# Variants of a minibinder against cytochrome c

The surface covered by the binder consisted mostly of loops, with exposed backbone and hydrophobic side chains, bordered by short stretches of helix. It belonged to a cytochrome c from Bacteroidota. The structures and binding effects described here, however plausible, were computed and not measured.

Target sequence: MASCGGSSDKPQNTSSAKPKSMIKDEPKADPKGIGEVKNVTLTDPLEESMIASGKAIYEMKCAACHKLTDQRVVGPGWAGVTNKRRPEWVMNMITNVDVMLEEDPVAQKLLEECLTRMPNQAVSIGDARSILEFMRKNDVDQVGKKDEAAK

Starting binder, 65 residues: NLPEPDPEYHEYLLENFLDAREDLRRELEAGGRGDLADYYEREMNDAFYDYQQYAQYELEYRVSQ

Modelled complex:
């Protein structure tokens, strides 16, 4: 009895209370998302060269759809994102967007709320790491704390 | 030698997309699932494509400078 094709083996005891449960249709959520990014090392102080690179990529590829505040325009604003999503999830959403939108429950809920599919921007893992560092800086600037979801 | 992107036209494309998305949202909230919802979805996707193409043009202009 595999708990599925996913990576899930943590919550194997959830549905024992209802014998007619449709357990096999329940989605499996990995808080790290789906993709090549499995573990992200975060360091302090913030790396200034990655902040600068990430800001440049944000302005060129992301700002059309995402504000740095919490305001939604095309997609959700970025304020607080490192406090809500694991760094691996963020990087997989950036680098593996099509699979994330098809298979990750958090990404699917965001798609339902925004009605608009986030396009695949062909961002490398290295560039995604720089974008993440800029997001970490932005969270300090916007809400005064960062990386709460990585704890 | 690419012409410089027009920020007012870029904003117009965004507003056009947002308006089309709102039309789809209203139809879905009213429970519509037929041809009208399909029409609004196509209109929204076409407007989003135009907005994305202009954003790509701005990127290409920036790289060419």
């Amino acid at each position: 009895m595999a708990s599925c094709g996913g990576s899930s083996d943590k919550p194997q005891n959830t549905s024992s209370a209802k014998p007619k449960s449709m357990i096999k249709d329940e989605p499996k959520a990995d808080p790290k998302g789906i993709g090549e990014v499995k573990n992200v090392t975060l360091t302090d102080p913030l790396e200034e060269s990655m902040i600068a690179s990430g800001k440049a990529i944000y302005e060129m590829k992301c700002a059309a759809c995402h504000k740095l505040t919490d305001q939604r325009v095309v997609g959700p604003g970025w304020a607080g994102v490192t406090n809500k999503r694991r760094p691996e999830w963020v990087m997989n959403m950036i680098t593996n967007v099509d699979v994330m939108l098809e298979e990750d429950p958090v990404a699917q809920k965001l798609l339902e709320e925004c009605l608009t599919r986030m396009p695949n921007q062909a961002v490398s893992i290295g560039d995604a790491r720089s974008i993440l560092e800029f997001m970490r800086k932005n969270d300090v600037d916007q809400v005064g704390k960062k990386d709460e979801a990585a704890k | 030698n690419l012409p410089e992107p027009d920020p007012e036209y870029h904003e117009y494309l965004l507003e056009n997309f947002l308006d089309a998305r709102e039309d789809l949202r209203r139809e879905l909230e009213a429970g519509g699932r037929g041809d009208l919802a399909d029409y609004y979805e196509r209109e929204m996707n076409d407007a989003f494509y135009d907005y994305q193409q202009y954003a790509q043009y701005e990127l290409e202009y920036r790289v060419s400078q």

The binder's first helix lay against target Val73, Val74 and residues 113 to 116. Its second helix shared part of that patch and extended past target Pro119 and Ala64 to Met60. Each trial edited the template, meaning the best binder so far, and was compared with it.

1. The first trial put lysine in place of Leu14 and tyrosine in place of Arg21. Leu14 had rested on target Val73, while Arg21 had hydrogen-bonded to target Thr116 and the backbone of Val73, Val74 and Cys114. The variant was predicted to bind more weakly and could not be placed reliably. Tyrosine probably could not reproduce arginine's multiple hydrogen bonds, though the lysine may also have mattered.

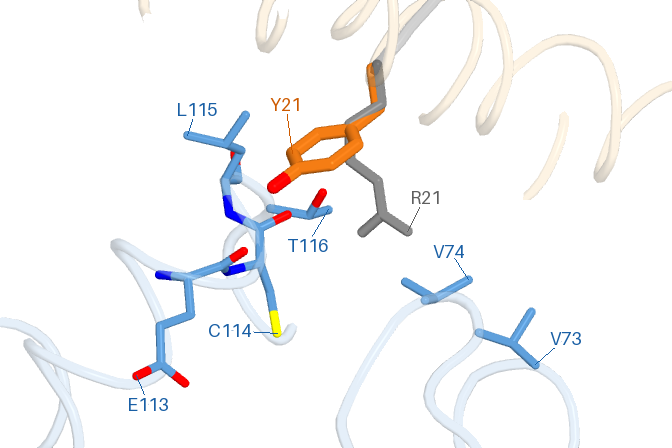
Tyrosine (orange) in place of Arg21 (gray), with target residues including Val73, Val74 and Cys114 in blue. Here and below, any dashes link polar atoms that lie close in one sampled model; the text counts only contacts that most of the models share.

2. Tyrosine went in place of Asn45, a second-helix residue with no consistent target contact. The modelled interaction got stronger, and this became the template. Tyr45 lay against target Thr116 and hydrogen-bonded to the backbone of Arg117, suggesting that its longer side chain bridged a gap. Binder Met44 and Phe48 also picked up target Thr116 and Cys65, respectively, while binder Leu18 eased away from target Val73.

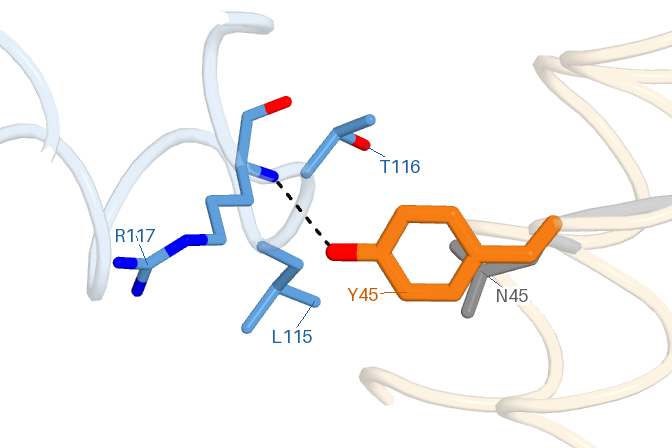
Tyrosine in place of Asn45, beside target Leu115, Thr116 and Arg117.

3. Asparagine in place of Arg33 came with tyrosine in place of Met44. Arg33, in a binder loop, had no lasting target contact; Met44 had nestled against target Leu115 and Thr116. A large predicted loss followed, with no dependable binding geometry. A rigid ring may have fitted poorly where methionine could bend, although the edits were not separated.

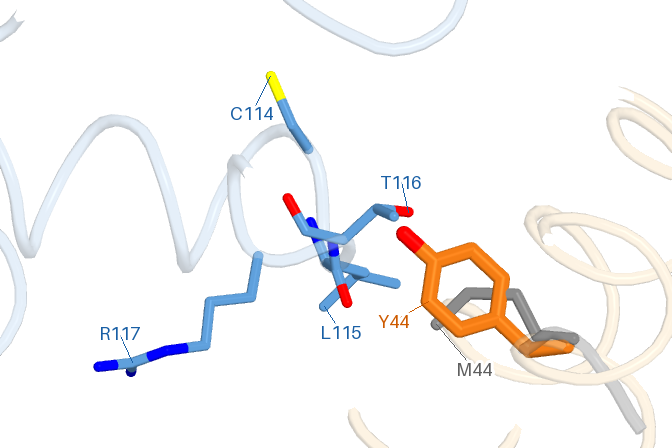
Tyrosine in place of Met44, near target Leu115 and Thr116.

4. Next came isoleucine in place of Arg21 and tyrosine in place of Arg62. Arg21 had bonded to the target backbone, whereas Arg62 had only grazed target Glu59. This design was predicted to bind far more weakly, and its position was uncertain. Isoleucine's side chain cannot donate hydrogen bonds, making it the likelier cause.

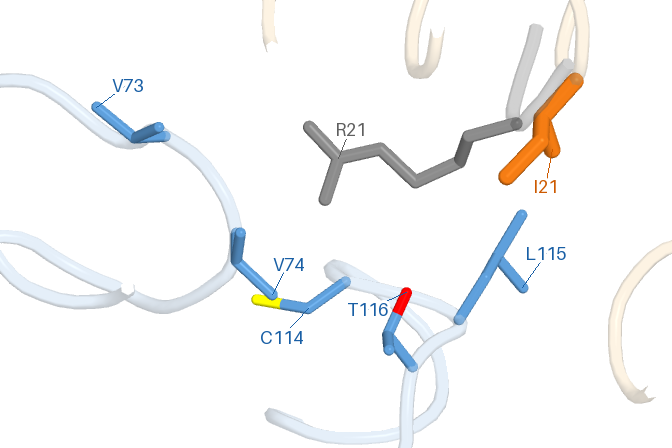
Isoleucine in place of Arg21, with target Val73, Val74 and Cys114.

5. The first helix received serine in place of Phe17 and arginine in place of Leu28. Phe17 had covered target Val74 and Thr116, and Leu28 had brushed target Leu115. The modelled interaction became much weaker, leaving no trustworthy contacts. Either losing the ring or adding charge beside a hydrophobic patch could have been responsible.

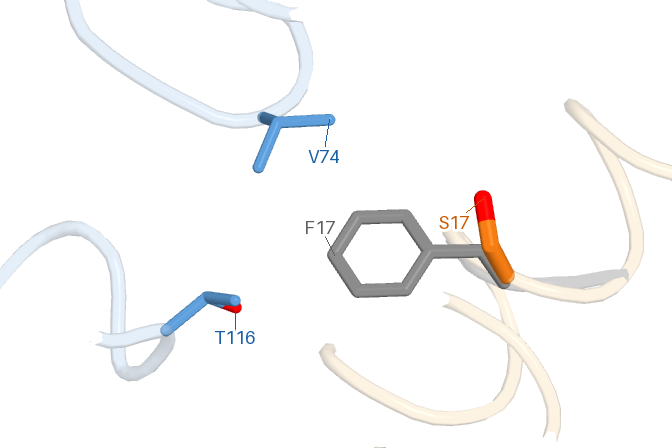
Serine in place of Phe17, beside target Val74 and Thr116.

6. Leucine in place of Phe17 was a single edit to the residue covering target Val74 and Thr116. The predicted loss was large, and no convincing complex emerged. Hydrophobicity alone was apparently insufficient, perhaps because spanning both target residues took a broad, flat ring.

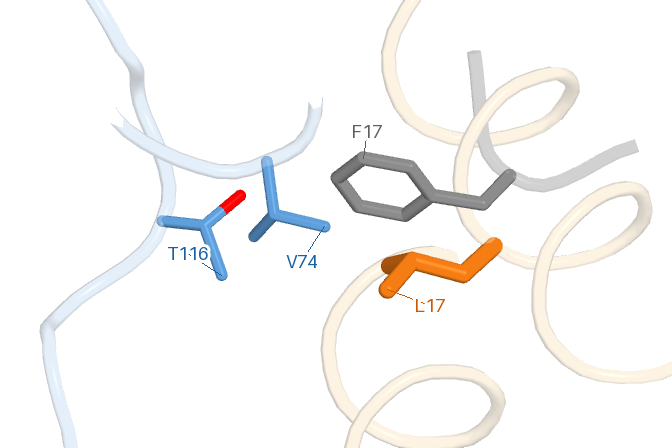
Leucine in place of Phe17, with target Val74 and Thr116.

7. This trial paired alanine in place of Leu18, which had skimmed target Val73, with methionine in place of Arg21, which had bonded to the target backbone and leaned on target Leu115. Predicted binding was far weaker, with no settled placement. Methionine is long and flexible but lacks the guanidinium group, which again pointed to the hydrogen bonds, without excluding an effect of the alanine.

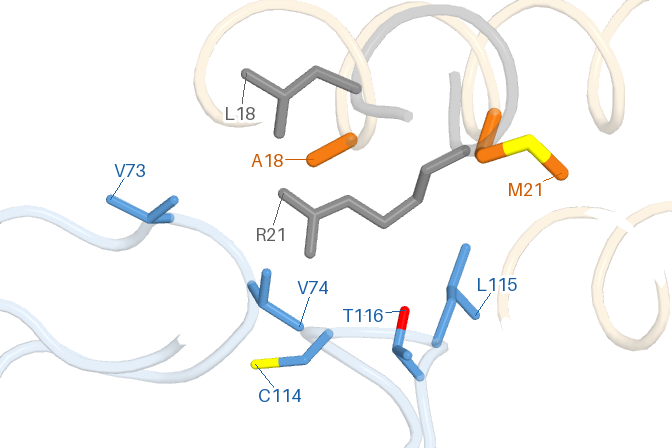
Methionine in place of Arg21 and alanine in place of Leu18, near target Val73, Val74 and Leu115.

8. Valine went in place of Phe17, the partner of target Val74 and Thr116, and serine in place of Arg33, which had no regular partner. The result was a large predicted loss and an unresolved interface. The short, branched valine probably lacked the ring's reach, and it is also less suited to a helix.

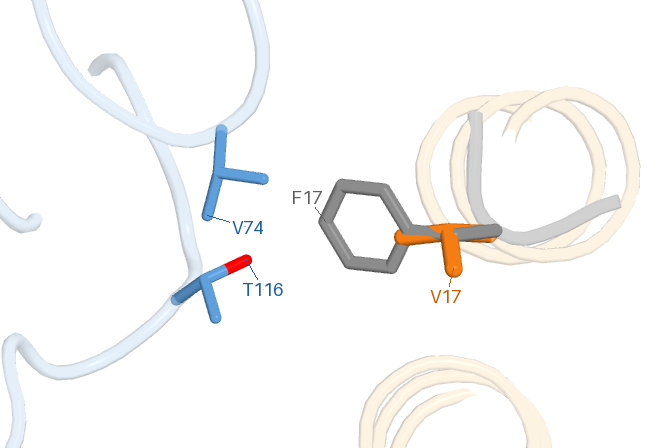
Valine in place of Phe17, beside target Val74 and Thr116.

9. The second helix took valine in place of Tyr51 and isoleucine in place of Gln52. Tyr51 had pressed against target Ala64 and hydrogen-bonded to its backbone; Gln52 had just reached target Pro119. The modelled interaction got weaker. Val51 only grazed target Ala64, and Ile52 lightly met target Ala64 and Cys65, so losing the tyrosine's packing and hydrogen bond seemed the likelier explanation.

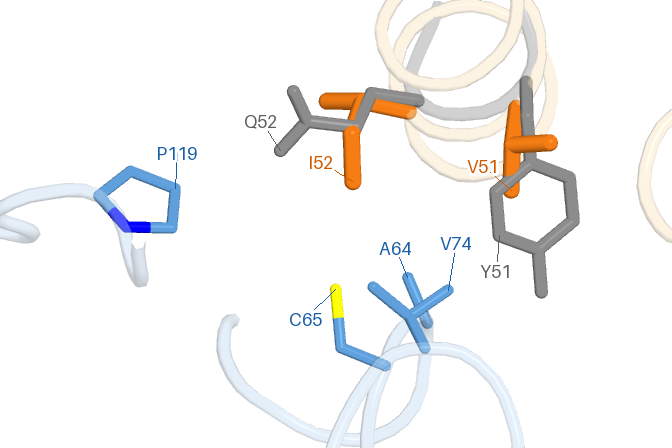
Valine in place of Tyr51 and isoleucine in place of Gln52, with target Ala64, Cys65 and Pro119.

10. Serine in place of Phe17 was now tried alone, opposite target Val74 and Thr116. The variant was predicted to bind much more weakly and had no reliable orientation. This edit thus sufficed for a large loss without the arginine of trial 5, presumably because a small polar residue left the patch uncovered.

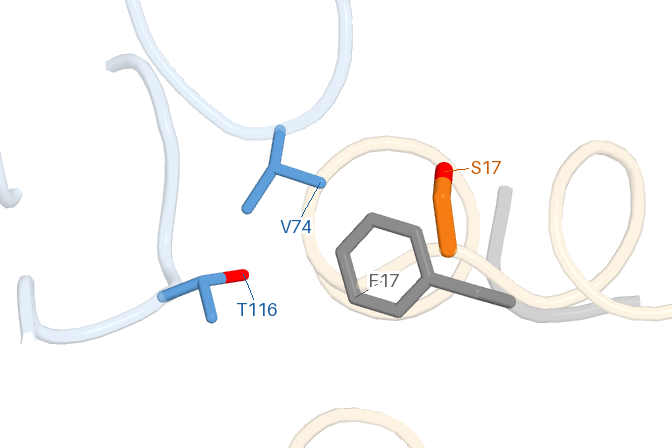
Serine in place of Phe17, near target Val74 and Thr116.

11. Asparagine went in place of Met44, which had lain against target Leu115 and Thr116. Predicted binding fell sharply, and the new contacts could not be established. A short polar amide was probably a poor match for the target's leucine.

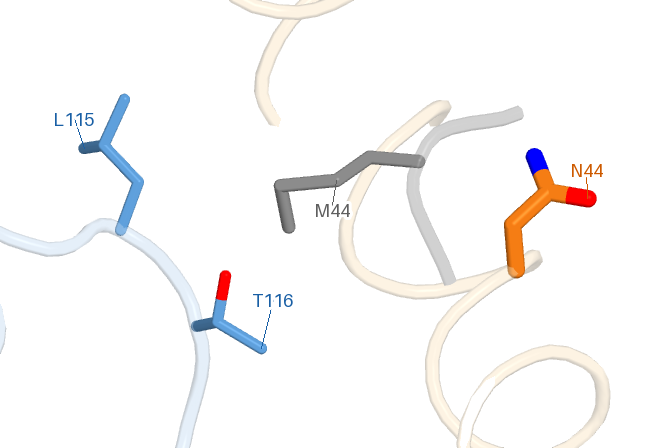
Asparagine in place of Met44, beside target Leu115 and Thr116.

12. Valine in place of Leu24 accompanied methionine in place of Arg33. Of the old residues, only Leu24 had consistently touched the target, at Leu115. The modelled interaction got far weaker, without a credible bound arrangement. Valine, one carbon shorter, may have failed to reach its partner, though it was not tested alone.

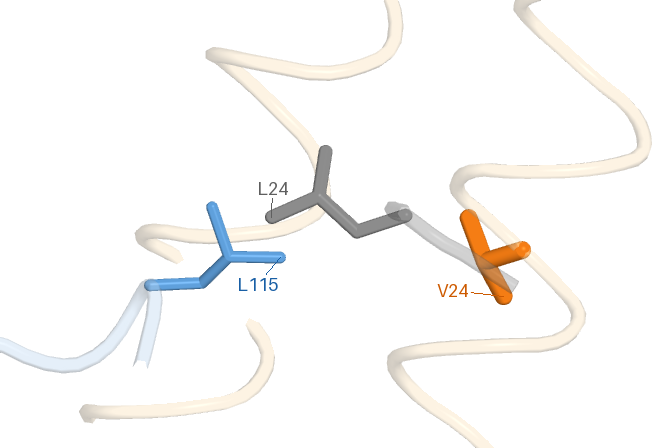
Valine in place of Leu24, with target Leu115.

13. Serine was put in place of Tyr45, which had contacted target Thr116 and the Arg117 backbone. There was a large predicted loss, and the binder's position became uncertain. Serine kept a hydroxyl but presumably could not carry it far enough, or supply the ring's packing.

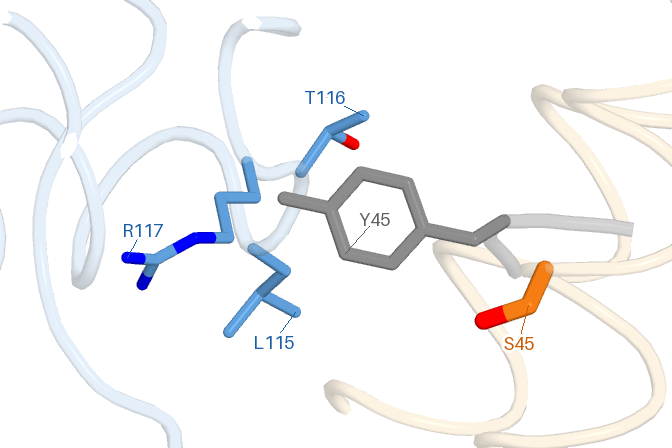
Serine in place of Tyr45, near target Thr116 and Arg117.

14. The edits were histidine in place of Asn16, which had no persistent target contact, and phenylalanine in place of Met44, the neighbour of target Leu115 and Thr116. This variant was predicted to bind far more weakly and gave no dependable complex. As in trial 3, a ring at position 44 may have been too bulky, but both trials included a second edit.

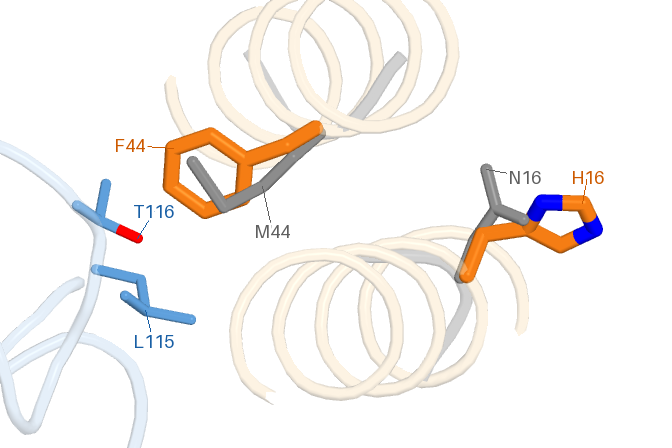
Phenylalanine in place of Met44 and histidine in place of Asn16, with target Leu115 and Thr116.

15. Histidine in place of Arg21 and leucine in place of Tyr45 changed two residues that had hydrogen-bonded to the target backbone. The modelled interaction weakened greatly, with no clear placement. Histidine is shorter than arginine and leucine has no hydroxyl, so both sets of bonds may have gone.

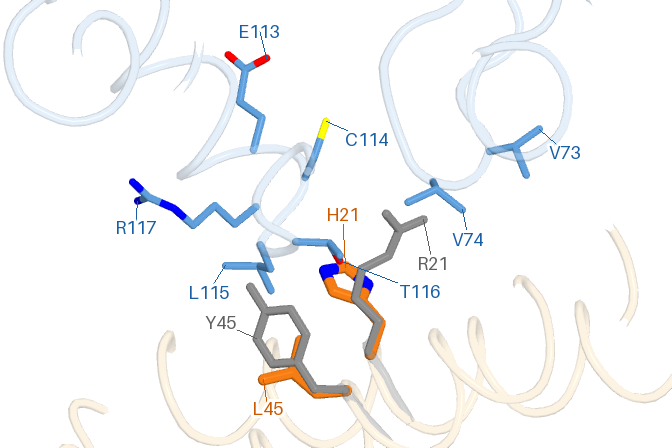
Histidine in place of Arg21 and leucine in place of Tyr45, near target Val73, Val74, Cys114 and Arg117.

16. Leucine went in place of Gln52, which had brushed target Pro119, and methionine in place of Leu59, which had rested on target Met60. The pair brought a predicted gain and joined Tyr45 in the template. Leu52 lightly touched target Ala64, Cys65 and Pro119, while Met59 stayed on target Met60. A better hydrophobic fit was plausible, but these small contact changes did not show which edit helped.

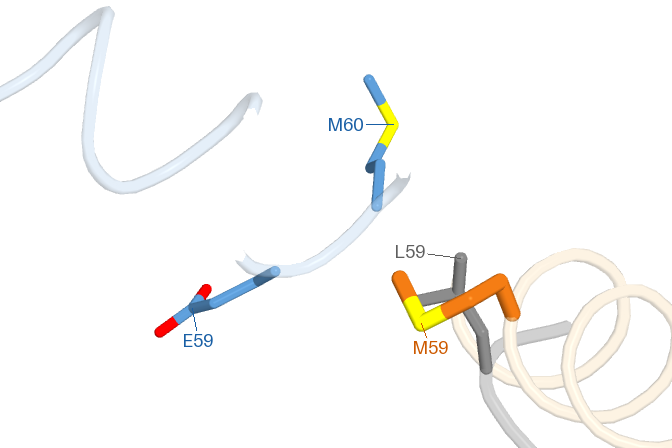
Methionine in place of Leu59, beside target Glu59 and Met60.

17. Serine in place of Arg33, which had no stable target contact, was combined with tyrosine in place of Met59, which had touched target Met60. The design was predicted to bind more tightly, and both edits were kept. Ser33 found no steady partner, whereas Tyr59 lay across target Glu59 and Met60. The ring's wider coverage was the likely reason, although it was not isolated.

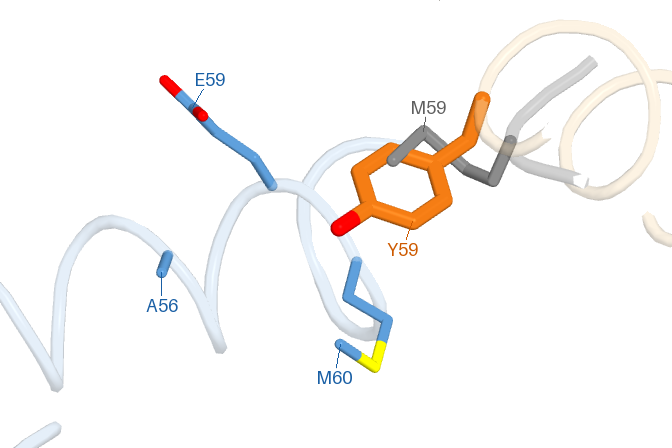
Tyrosine in place of Met59, with target Ala56, Glu59 and Met60.

The design from trial 17 was the best overall. It carried Ser33, Tyr45, Leu52 and Tyr59, and was predicted to bind far more tightly than the start, with a confidently modelled interface.

Final binder: NLPEPDPEYHEYLLENFLDAREDLRRELEAGGSGDLADYYEREMYDAFYDYLQYAQYEYEYRVSQ

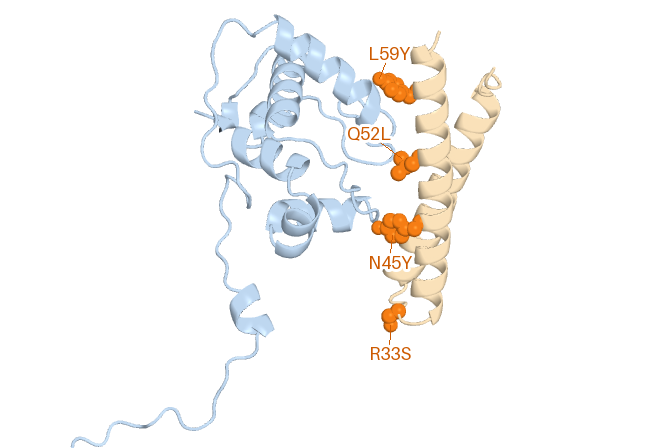
The final complex, with the target pale blue, the binder pale orange and side chains that differ from the start as orange spheres.

Against this target, the predictions favored well-fitted hydrophobic side chains alongside long ones that hydrogen-bond to exposed backbone. On the binder's first helix, that meant the Phe17 ring over target Val74 and Thr116, and probably Arg21 for backbone bonds and Leu24 against target Leu115, though those two were only edited in pairs. On the second helix, it meant a flexible, nonpolar Met44, Tyr45 reaching target Arg117 and, on paired evidence, Tyr51 at target Ala64 and Tyr59 over target Glu59 and Met60. Binder Leu14 and Leu18 covered target Val73, while binder Arg25 and Phe48 made contacts that no trial tested. The predictions argued against shrinking positions 17 or 45 or putting a short polar residue at 44, and less directly against replacing Arg21, shortening Leu24 or Tyr51, or placing a ring at 44.